Q: The target is Endonuclease MutS2, with this sequence: MKVEIDIHGLTEQMAIKTLEKFIVSCDKSISEIVVIHGYHGGNALKDMVRNPNKLRSKKIRKRKLSLNQGETILQLY

The starting nanobody, numbered sequentially along its chain, is: QVQLQESGGGLVQPGGSLRLSCAASGLISGLNFMSWYRQAPGKERELVATTSMISPNPQYADSVKGRFTISRDNAKNTVSLQMNSLKPEDTAVYYCNLLDLGEDEPEQYWGQGTQVTVSS

Co-folded model of the target and the binder:
């Protein structure tokens, strides 16, 4: 199942913590997370979500880039 | 501590409808998801539907899309699942779930479950 989480409007630090807590809590029936981060107000959240050194998790299999620059898809194990 | 109480399960014929309800009591942050899971005998638990204050749209398992509708009353901290066009494969124990992301650690709460049986 694919689920969405909207982090735009959060600080980068809060977004990292919120995403880490959400990812660790995902049931195995959740296969993908659509992270809605935006891009018009800056790229800090987009760059963080797409950077494995900033958003770290062993549950992330792949960070799928999208033509929609306002979102990133995290594929989970 | 948050407590969840489900209601609305029962026995229904194929093609019938049921409405499940779940009331949450206790302190809940604004960073939360309320969800319905189900578990059929001999199968693993699966997410059916989810809604949150931090997601723009409800999300559904492919097997229930167009038949089930999740809705939430934030004033009452109540989530409902309208289940239409029920099929025998929808037979399961349905669990309400709350995931609260507002604390240092994620907090997850489960209801006791309500049985849904779809049989002729």
């Amino acid at each position: 199942m694919k689920v969405e989480i909207d982090i735009h409007g959060l600080t980068e630090q809060m977004a990292i913590k919120t995403l880490e807590k959400f990812i660790v809590s995902c049931d195995k029936s959740i296969s993908e997370i659509v992270v809605i981060h935006g891009y018009h107000g800056g790229n800090a959240l987009k760059d963080m979500v797409r950077n494995p050194n900033k958003l770290r998790s062993k549950k992330i299999r792949k960070r799928k880039l999208s033509l929609n620059q306002g979102e990133t898809i995290l594929q989970l194990y | 501590q948050v407590q969840l109480q489900e209601s609305g399960g029962g026995l229904v014929q194929p093609g019938g409808s049921l409405r499940l309800s779940c009331a949450a009591s206790g302190l809940i942050s604004g960073l939360n998801f309320m969800s319905w899971y189900r578990q059929a005998p001999g199968k693993e638990r699966e997410l059916v539907a989810t809604t949150s204050m931090i997601s723009p749209n409800p999300q559904y398992a492919d097997s229930v899309k167009g038949r089930f509708t999740i809705s939430r009353d934030n004033a009452k901290n109540t989530v409902s699942l309208q289940m239409n066009s029920l099929k025998p494969e929808d037979t399961a124990v349905y669990y309400c779930n709350l995931l609260d992301l507002g604390e240092d650690e994620p907090e997850q709460y489960w209801g006791q479950g309500t049985q849904v049986t779809v049989s002729s």

A: All structures and binding effects here are computed predictions, not experimental findings.

Q: The binder's L31, in CDR1, only grazes target T18. Which direction does predicted binding move with L31->M?

A: Upward, making this variant the running best. M31 packs against T18, probably because the longer, flexible side chain reaches the target helix more easily.

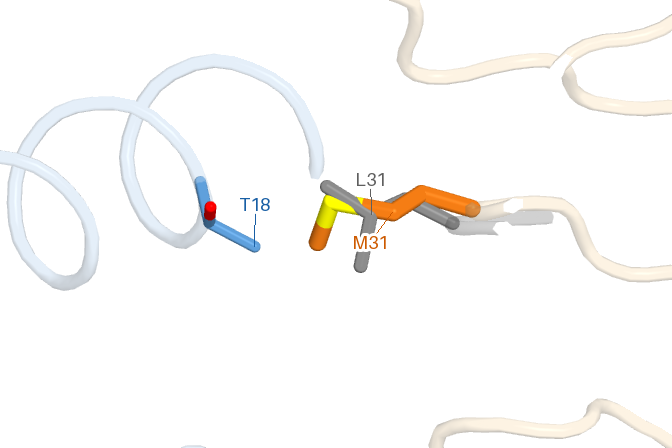
L31->M beside target T18, with the old side chain gray, the new one orange and target residues blue. In every panel, a dashed line is a polar contact in that particular model; the text counts only contacts that most of the models share.

Q: In CDR2, I54 rests on target I5 and shares a backbone hydrogen bond with D6. Does I54->L compromise recognition?

A: No, predicted recognition improves, and the mutation is kept. Leucine preserves both contacts, while binder T50 leaves target V3 and binder S55 loses its bond to target E4. The contacts don't explain the gain.

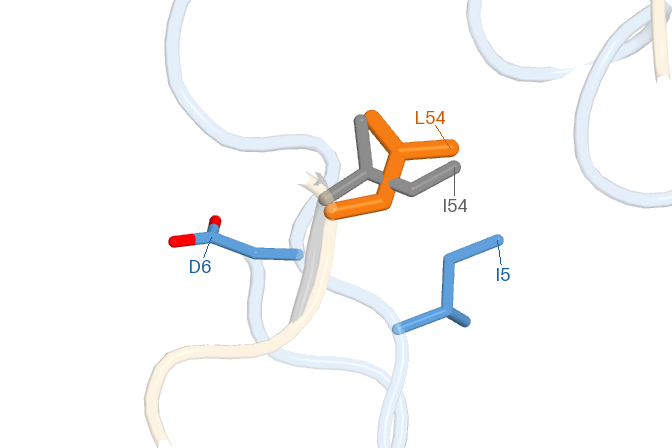
I54->L with target I5 and D6.

Q: Binder S55 brushes target E4, P56 packs against target E4 and I36, and E103 in CDR3 skims target K21. Would S55->G/P56->R/E103->G be a step backward?

A: No, the prediction is more like standing still, so the running best stays. G103's backbone bonds to target K21 and binder N57 to E4, but G55 and R56 find no lasting partner, and binder L54 leaves target I5. Gains and losses may cancel.

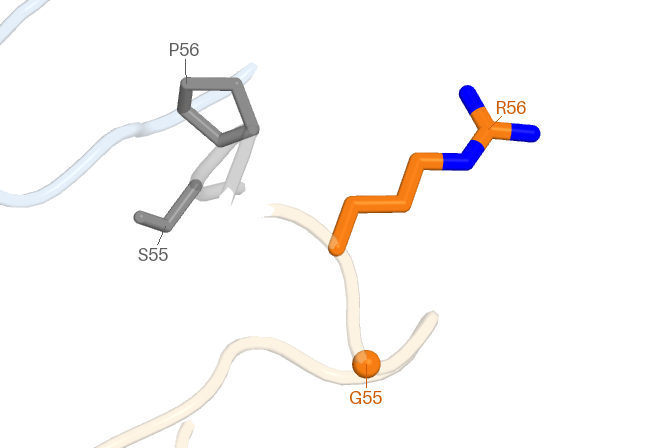
P56->R and S55->G, with the old binder laid onto the new pose.

Q: Does P56->R alone, replacing that proline against target E4 and I36, strengthen the binder's hold?

A: No, predicted binding stays roughly where it was, and the variant is set aside. R56 forms salt bridges with target E4 and E71, bonds to E4 through its backbone and touches I36. Binder Q59 loses a hydrogen bond to E4, perhaps offsetting these gains.

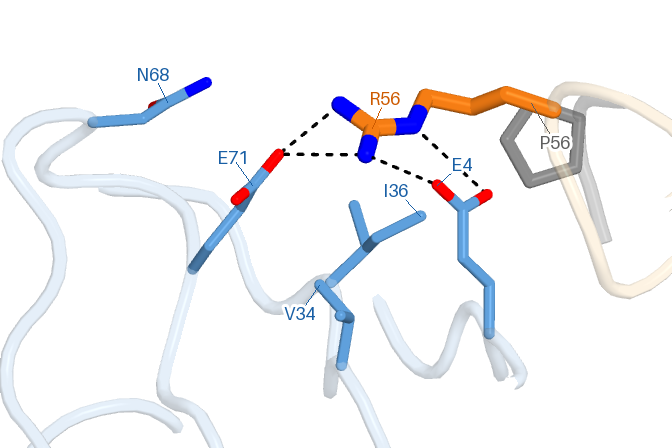
P56->R with target E4, I36 and E71.

Q: F33, in CDR1, lies against target I5 and F22. Which way does binding move with F33->Y?

A: Upward in the prediction, so Y33 joins the running best. The ring stays on F22, and the residue now hydrogen-bonds to target E4's backbone, while binder S55 also bonds to E4. The added hydroxyl plausibly anchors the ring to the target strand.

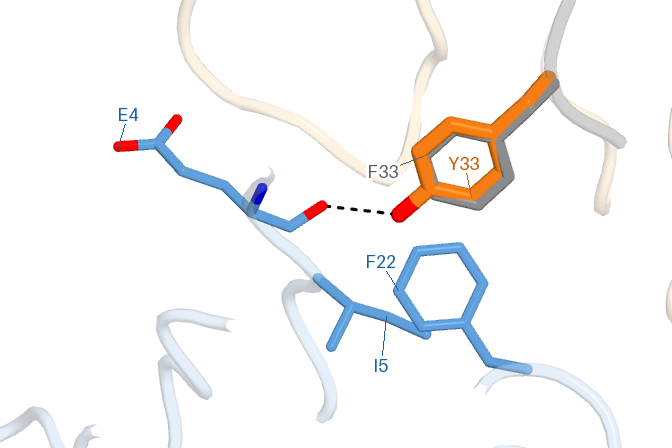
F33->Y with target E4, I5 and F22.

Q: Binder L54 contacts target I5 and D6, N57 grazes target E4, and P106 in CDR3 leans on target K21. Does L54->T/N57->D/P106->I compromise recognition?

A: Yes, predicted recognition suffers badly, and the variant is dropped. No reliable bound arrangement emerges, so its contacts are unknown. Aspartate near the acidic E4 might be repelled, but no mutation can be blamed individually.

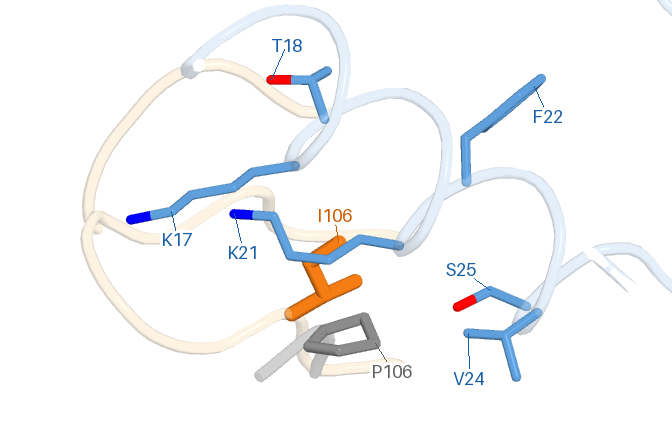
P106->I near target K21, F22 and S25, with the variant laid onto the earlier design's pose.

Q: G30 in CDR1 has no stable contact, P56 still sits against target E4 and I36, and E103's backbone bonds to target K21. Would G30->N/P56->R/E103->G be a step backward?

A: No, a predicted step forward, and all three carry over. R56 makes salt bridges to target E4 and E71 and a backbone bond to E4, G103 keeps the K21 bond, and N30 has no steady partner. Arginine suits this acidic patch, but made little difference alone earlier, so the credit belongs to the combination.

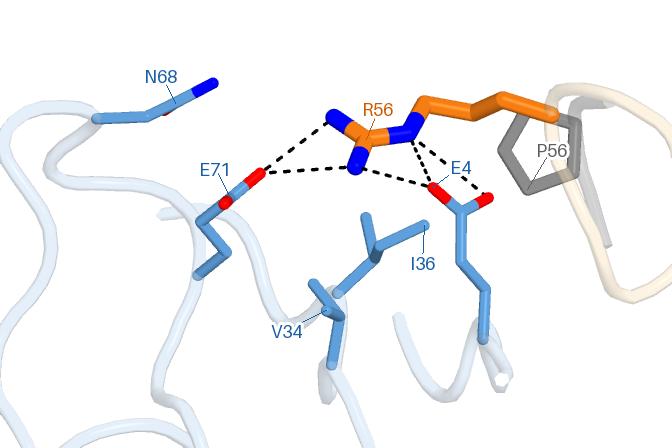
P56->R among target E4, V34, I36 and E71.

Q: Binder Y33 bonds to target E4's backbone and presses on F22. Does Y33->L strengthen the hold?

A: No, modelled binding gets much weaker, so tyrosine stays. Leucine still meets F22 but cannot supply the hydrogen bond, and binder R56 loses its backbone bond and packing with E4. Tyrosine's reach and hydroxyl seem to support the neighboring contacts too.

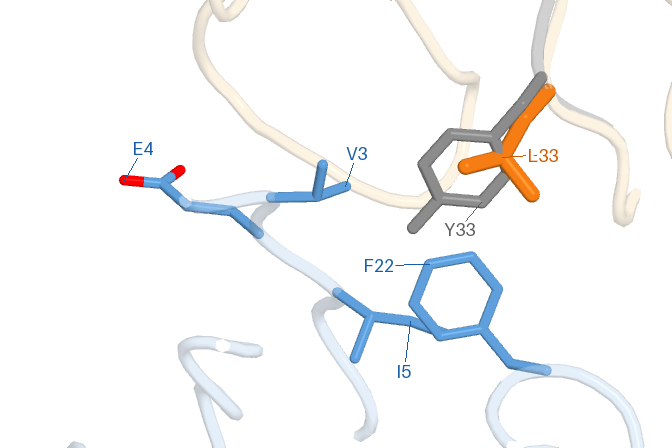
Y33->L with target V3, E4, I5 and F22.

Q: D104, in CDR3, makes only glancing contact with target K21. Which direction does binding move with D104->N?

A: Nowhere; the prediction stays flat and D104 remains. Asparagine touches K21 just as lightly, suggesting that the negative charge here contributes little.

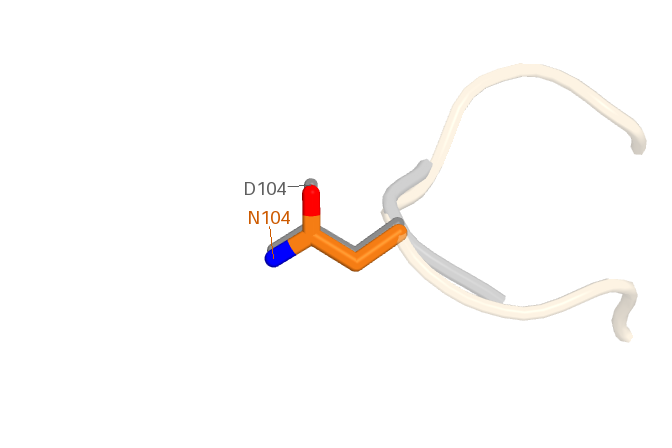
D104->N, with no target residue near enough to draw.

Q: Q59, in CDR2, rests against target E4. Does Q59->Y compromise recognition?

A: Yes, predicted recognition is severely compromised, and Q59 is retained. The variant cannot be placed on the target with confidence. A bulky ring may not fit beside the strand where the slimmer glutamine does.

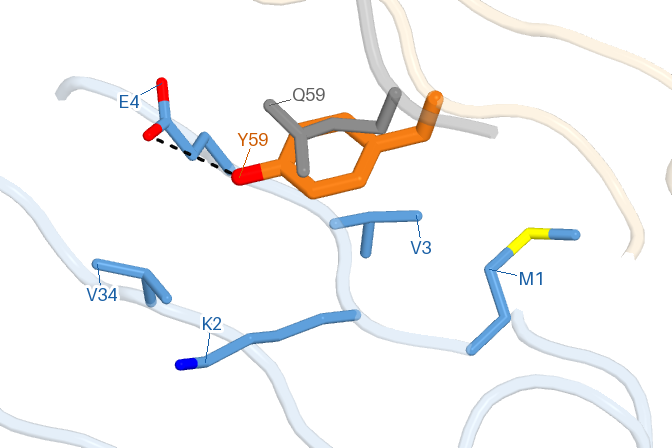
Q59->Y with target M1, K2, V3 and E4.

Q: L99, in CDR3, nestles against target F22 and S25. Would L99->F be a step backward?

A: Yes, predicted binding worsens sharply, so leucine stays. There is no dependable pose to inspect, but phenylalanine may be too broad and rigid for this spot on the helix.

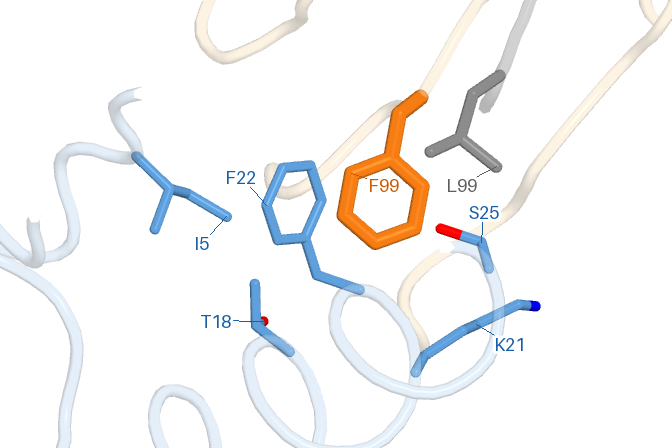
L99->F with target K21, F22 and S25.

Q: Also in CDR3, L101 packs against target K21 and F22, and its backbone bonds to K21. Does L101->K strengthen the hold?

A: No, binding is expected to be far weaker, and the variant is discarded. Its placement is uncertain. Lysine would put a positive charge beside K21 and remove a branched hydrophobic partner for F22, both probably costly.

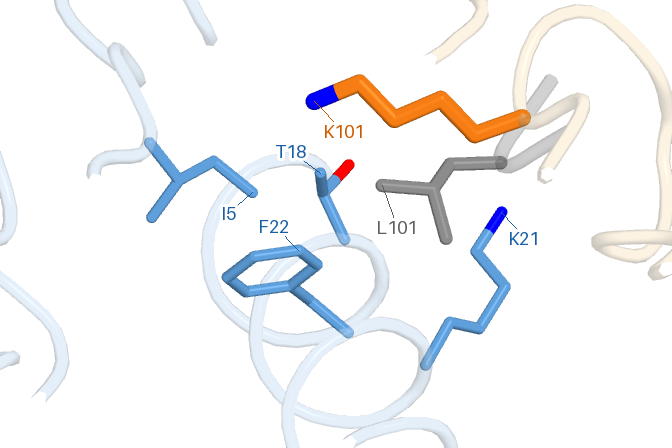
L101->K near target K21 and F22, with the variant laid onto the earlier design's pose.

Q: Which way does binding move with L101->R, replacing the same leucine against target K21 and F22?

A: Steeply downward in the prediction, so L101 remains. Again no trustworthy pose appears. Two basic residues faring alike suggests that this site needs uncharged, hydrophobic packing.

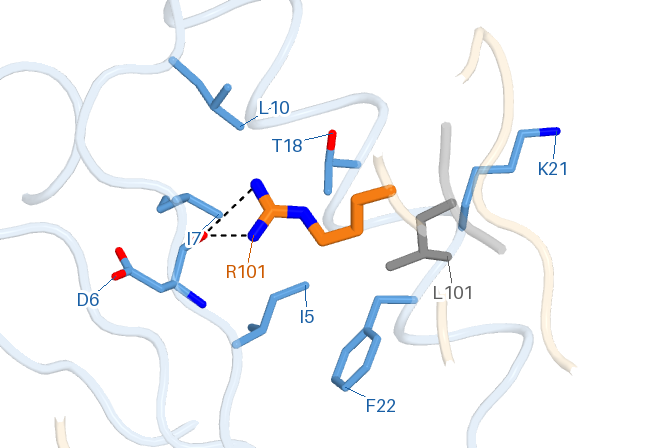
L101->R with target I5, T18, K21 and F22.

Q: Binder R56 engages target E4, I36 and E71, while G102 and Q108 in CDR3 skim target K21 and S25, respectively. Does R56->Y/G102->S/Q108->F compromise recognition?

A: Yes, heavily, according to the prediction, and the running best stands. F108 gains packing on S25 and S102 remains marginal, but Y56 holds no steady contact, and binder L54 lets go of target I5 and D6. Loosening CDR2 is a likely cause, though the mutations aren't tested separately.

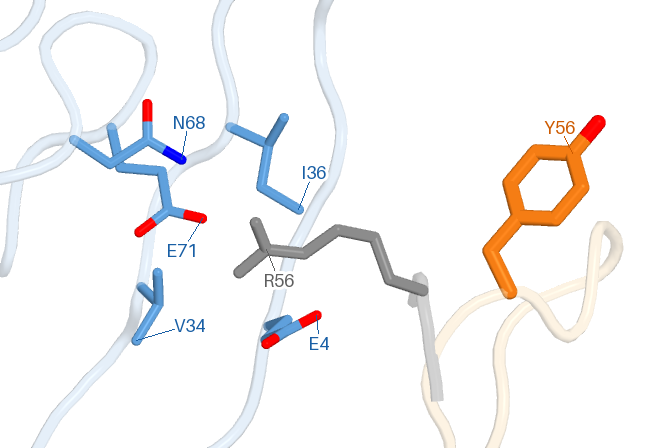
R56->Y with target E4, I36 and E71.

Q: Binder L54 meets target I5 and D6, L99 meets target F22 and S25, and P106 meets target K21. Would L54->M/L99->F/P106->V be a step backward?

A: Yes, computed binding worsens greatly, and none is kept. The binder finds no convincing position. L99->F is very damaging alone and could account for this, leaving the other two unresolved.

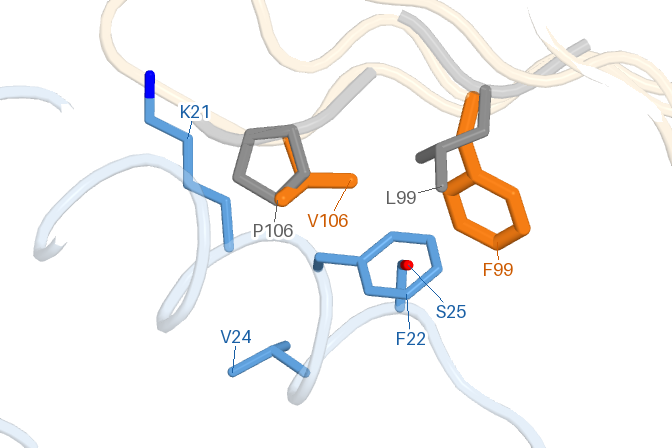
P106->V and L99->F with target K21, F22, V24 and S25.

Q: Binder Y33 spans target E4 and F22, L54 holds target I5 and D6, and D104 brushes target K21. Does Y33->M/L54->Y/D104->W strengthen the hold?

A: No, predicted binding gets far weaker, and the variant is dropped. M33 keeps F22 but lacks the bond to E4, Y54 lies against D6 without the backbone bond, and W104 hardly reaches K21. Binder R56 also loses E4. Together, the mutations probably unravel the hydrogen bonding along the target strand.

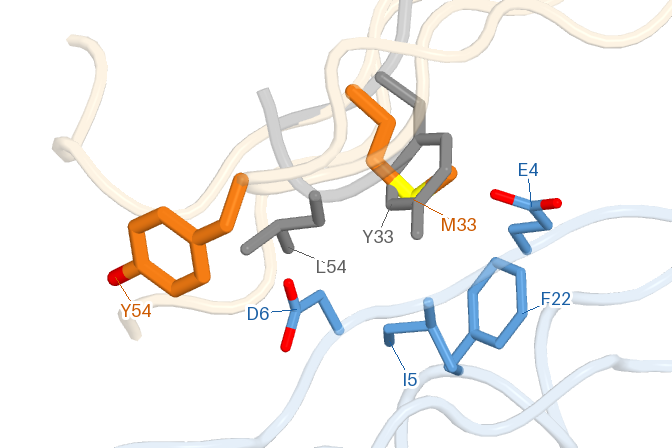
Y33->M and L54->Y with target E4, I5, D6 and F22.

Q: Which design comes out best overall?

A: The one carrying G30->N/L31->M/F33->Y/I54->L/P56->R/E103->G, which is predicted to bind far better than the start and has a confidently modelled interface. Its sequence is: QVQLQESGGGLVQPGGSLRLSCAASGLISNMNYMSWYRQAPGKERELVATTSMLSRNPQYADSVKGRFTISRDNAKNTVSLQMNSLKPEDTAVYYCNLLDLGGDEPEQYWGQGTQVTVSS

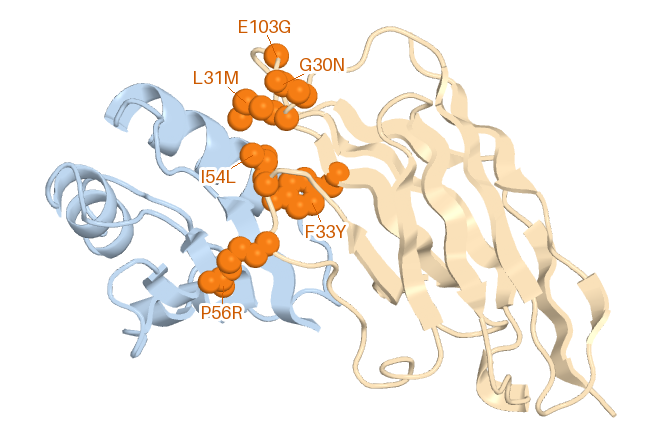
The whole final complex, with the target pale blue, the binder pale orange and side chains that differ from the start as orange spheres.

Q: What does this target want from a binder?

A: Along the target strand from E4 to D6, the predictions favor hydrogen bonds backed by packing. On the binder, that means tyrosine at 33, leucine at 54, and polar S55 and Q59. Arginine at 56 complements target E4 and E71, though it features in a gain only alongside other mutations.

Against the target helix from T18 to S25, they favor aliphatic side chains: methionine at 31, leucines at 99 and 101, and proline at 106. The binder's framework contributes E44, paired with target K28, and L47, against target M1 and I30, though neither is varied.

The predictions disfavor positive charge at binder position 101, phenylalanine at 99, tyrosine at 59, and trading Y33 for an aliphatic residue that cannot bond to the target's backbone.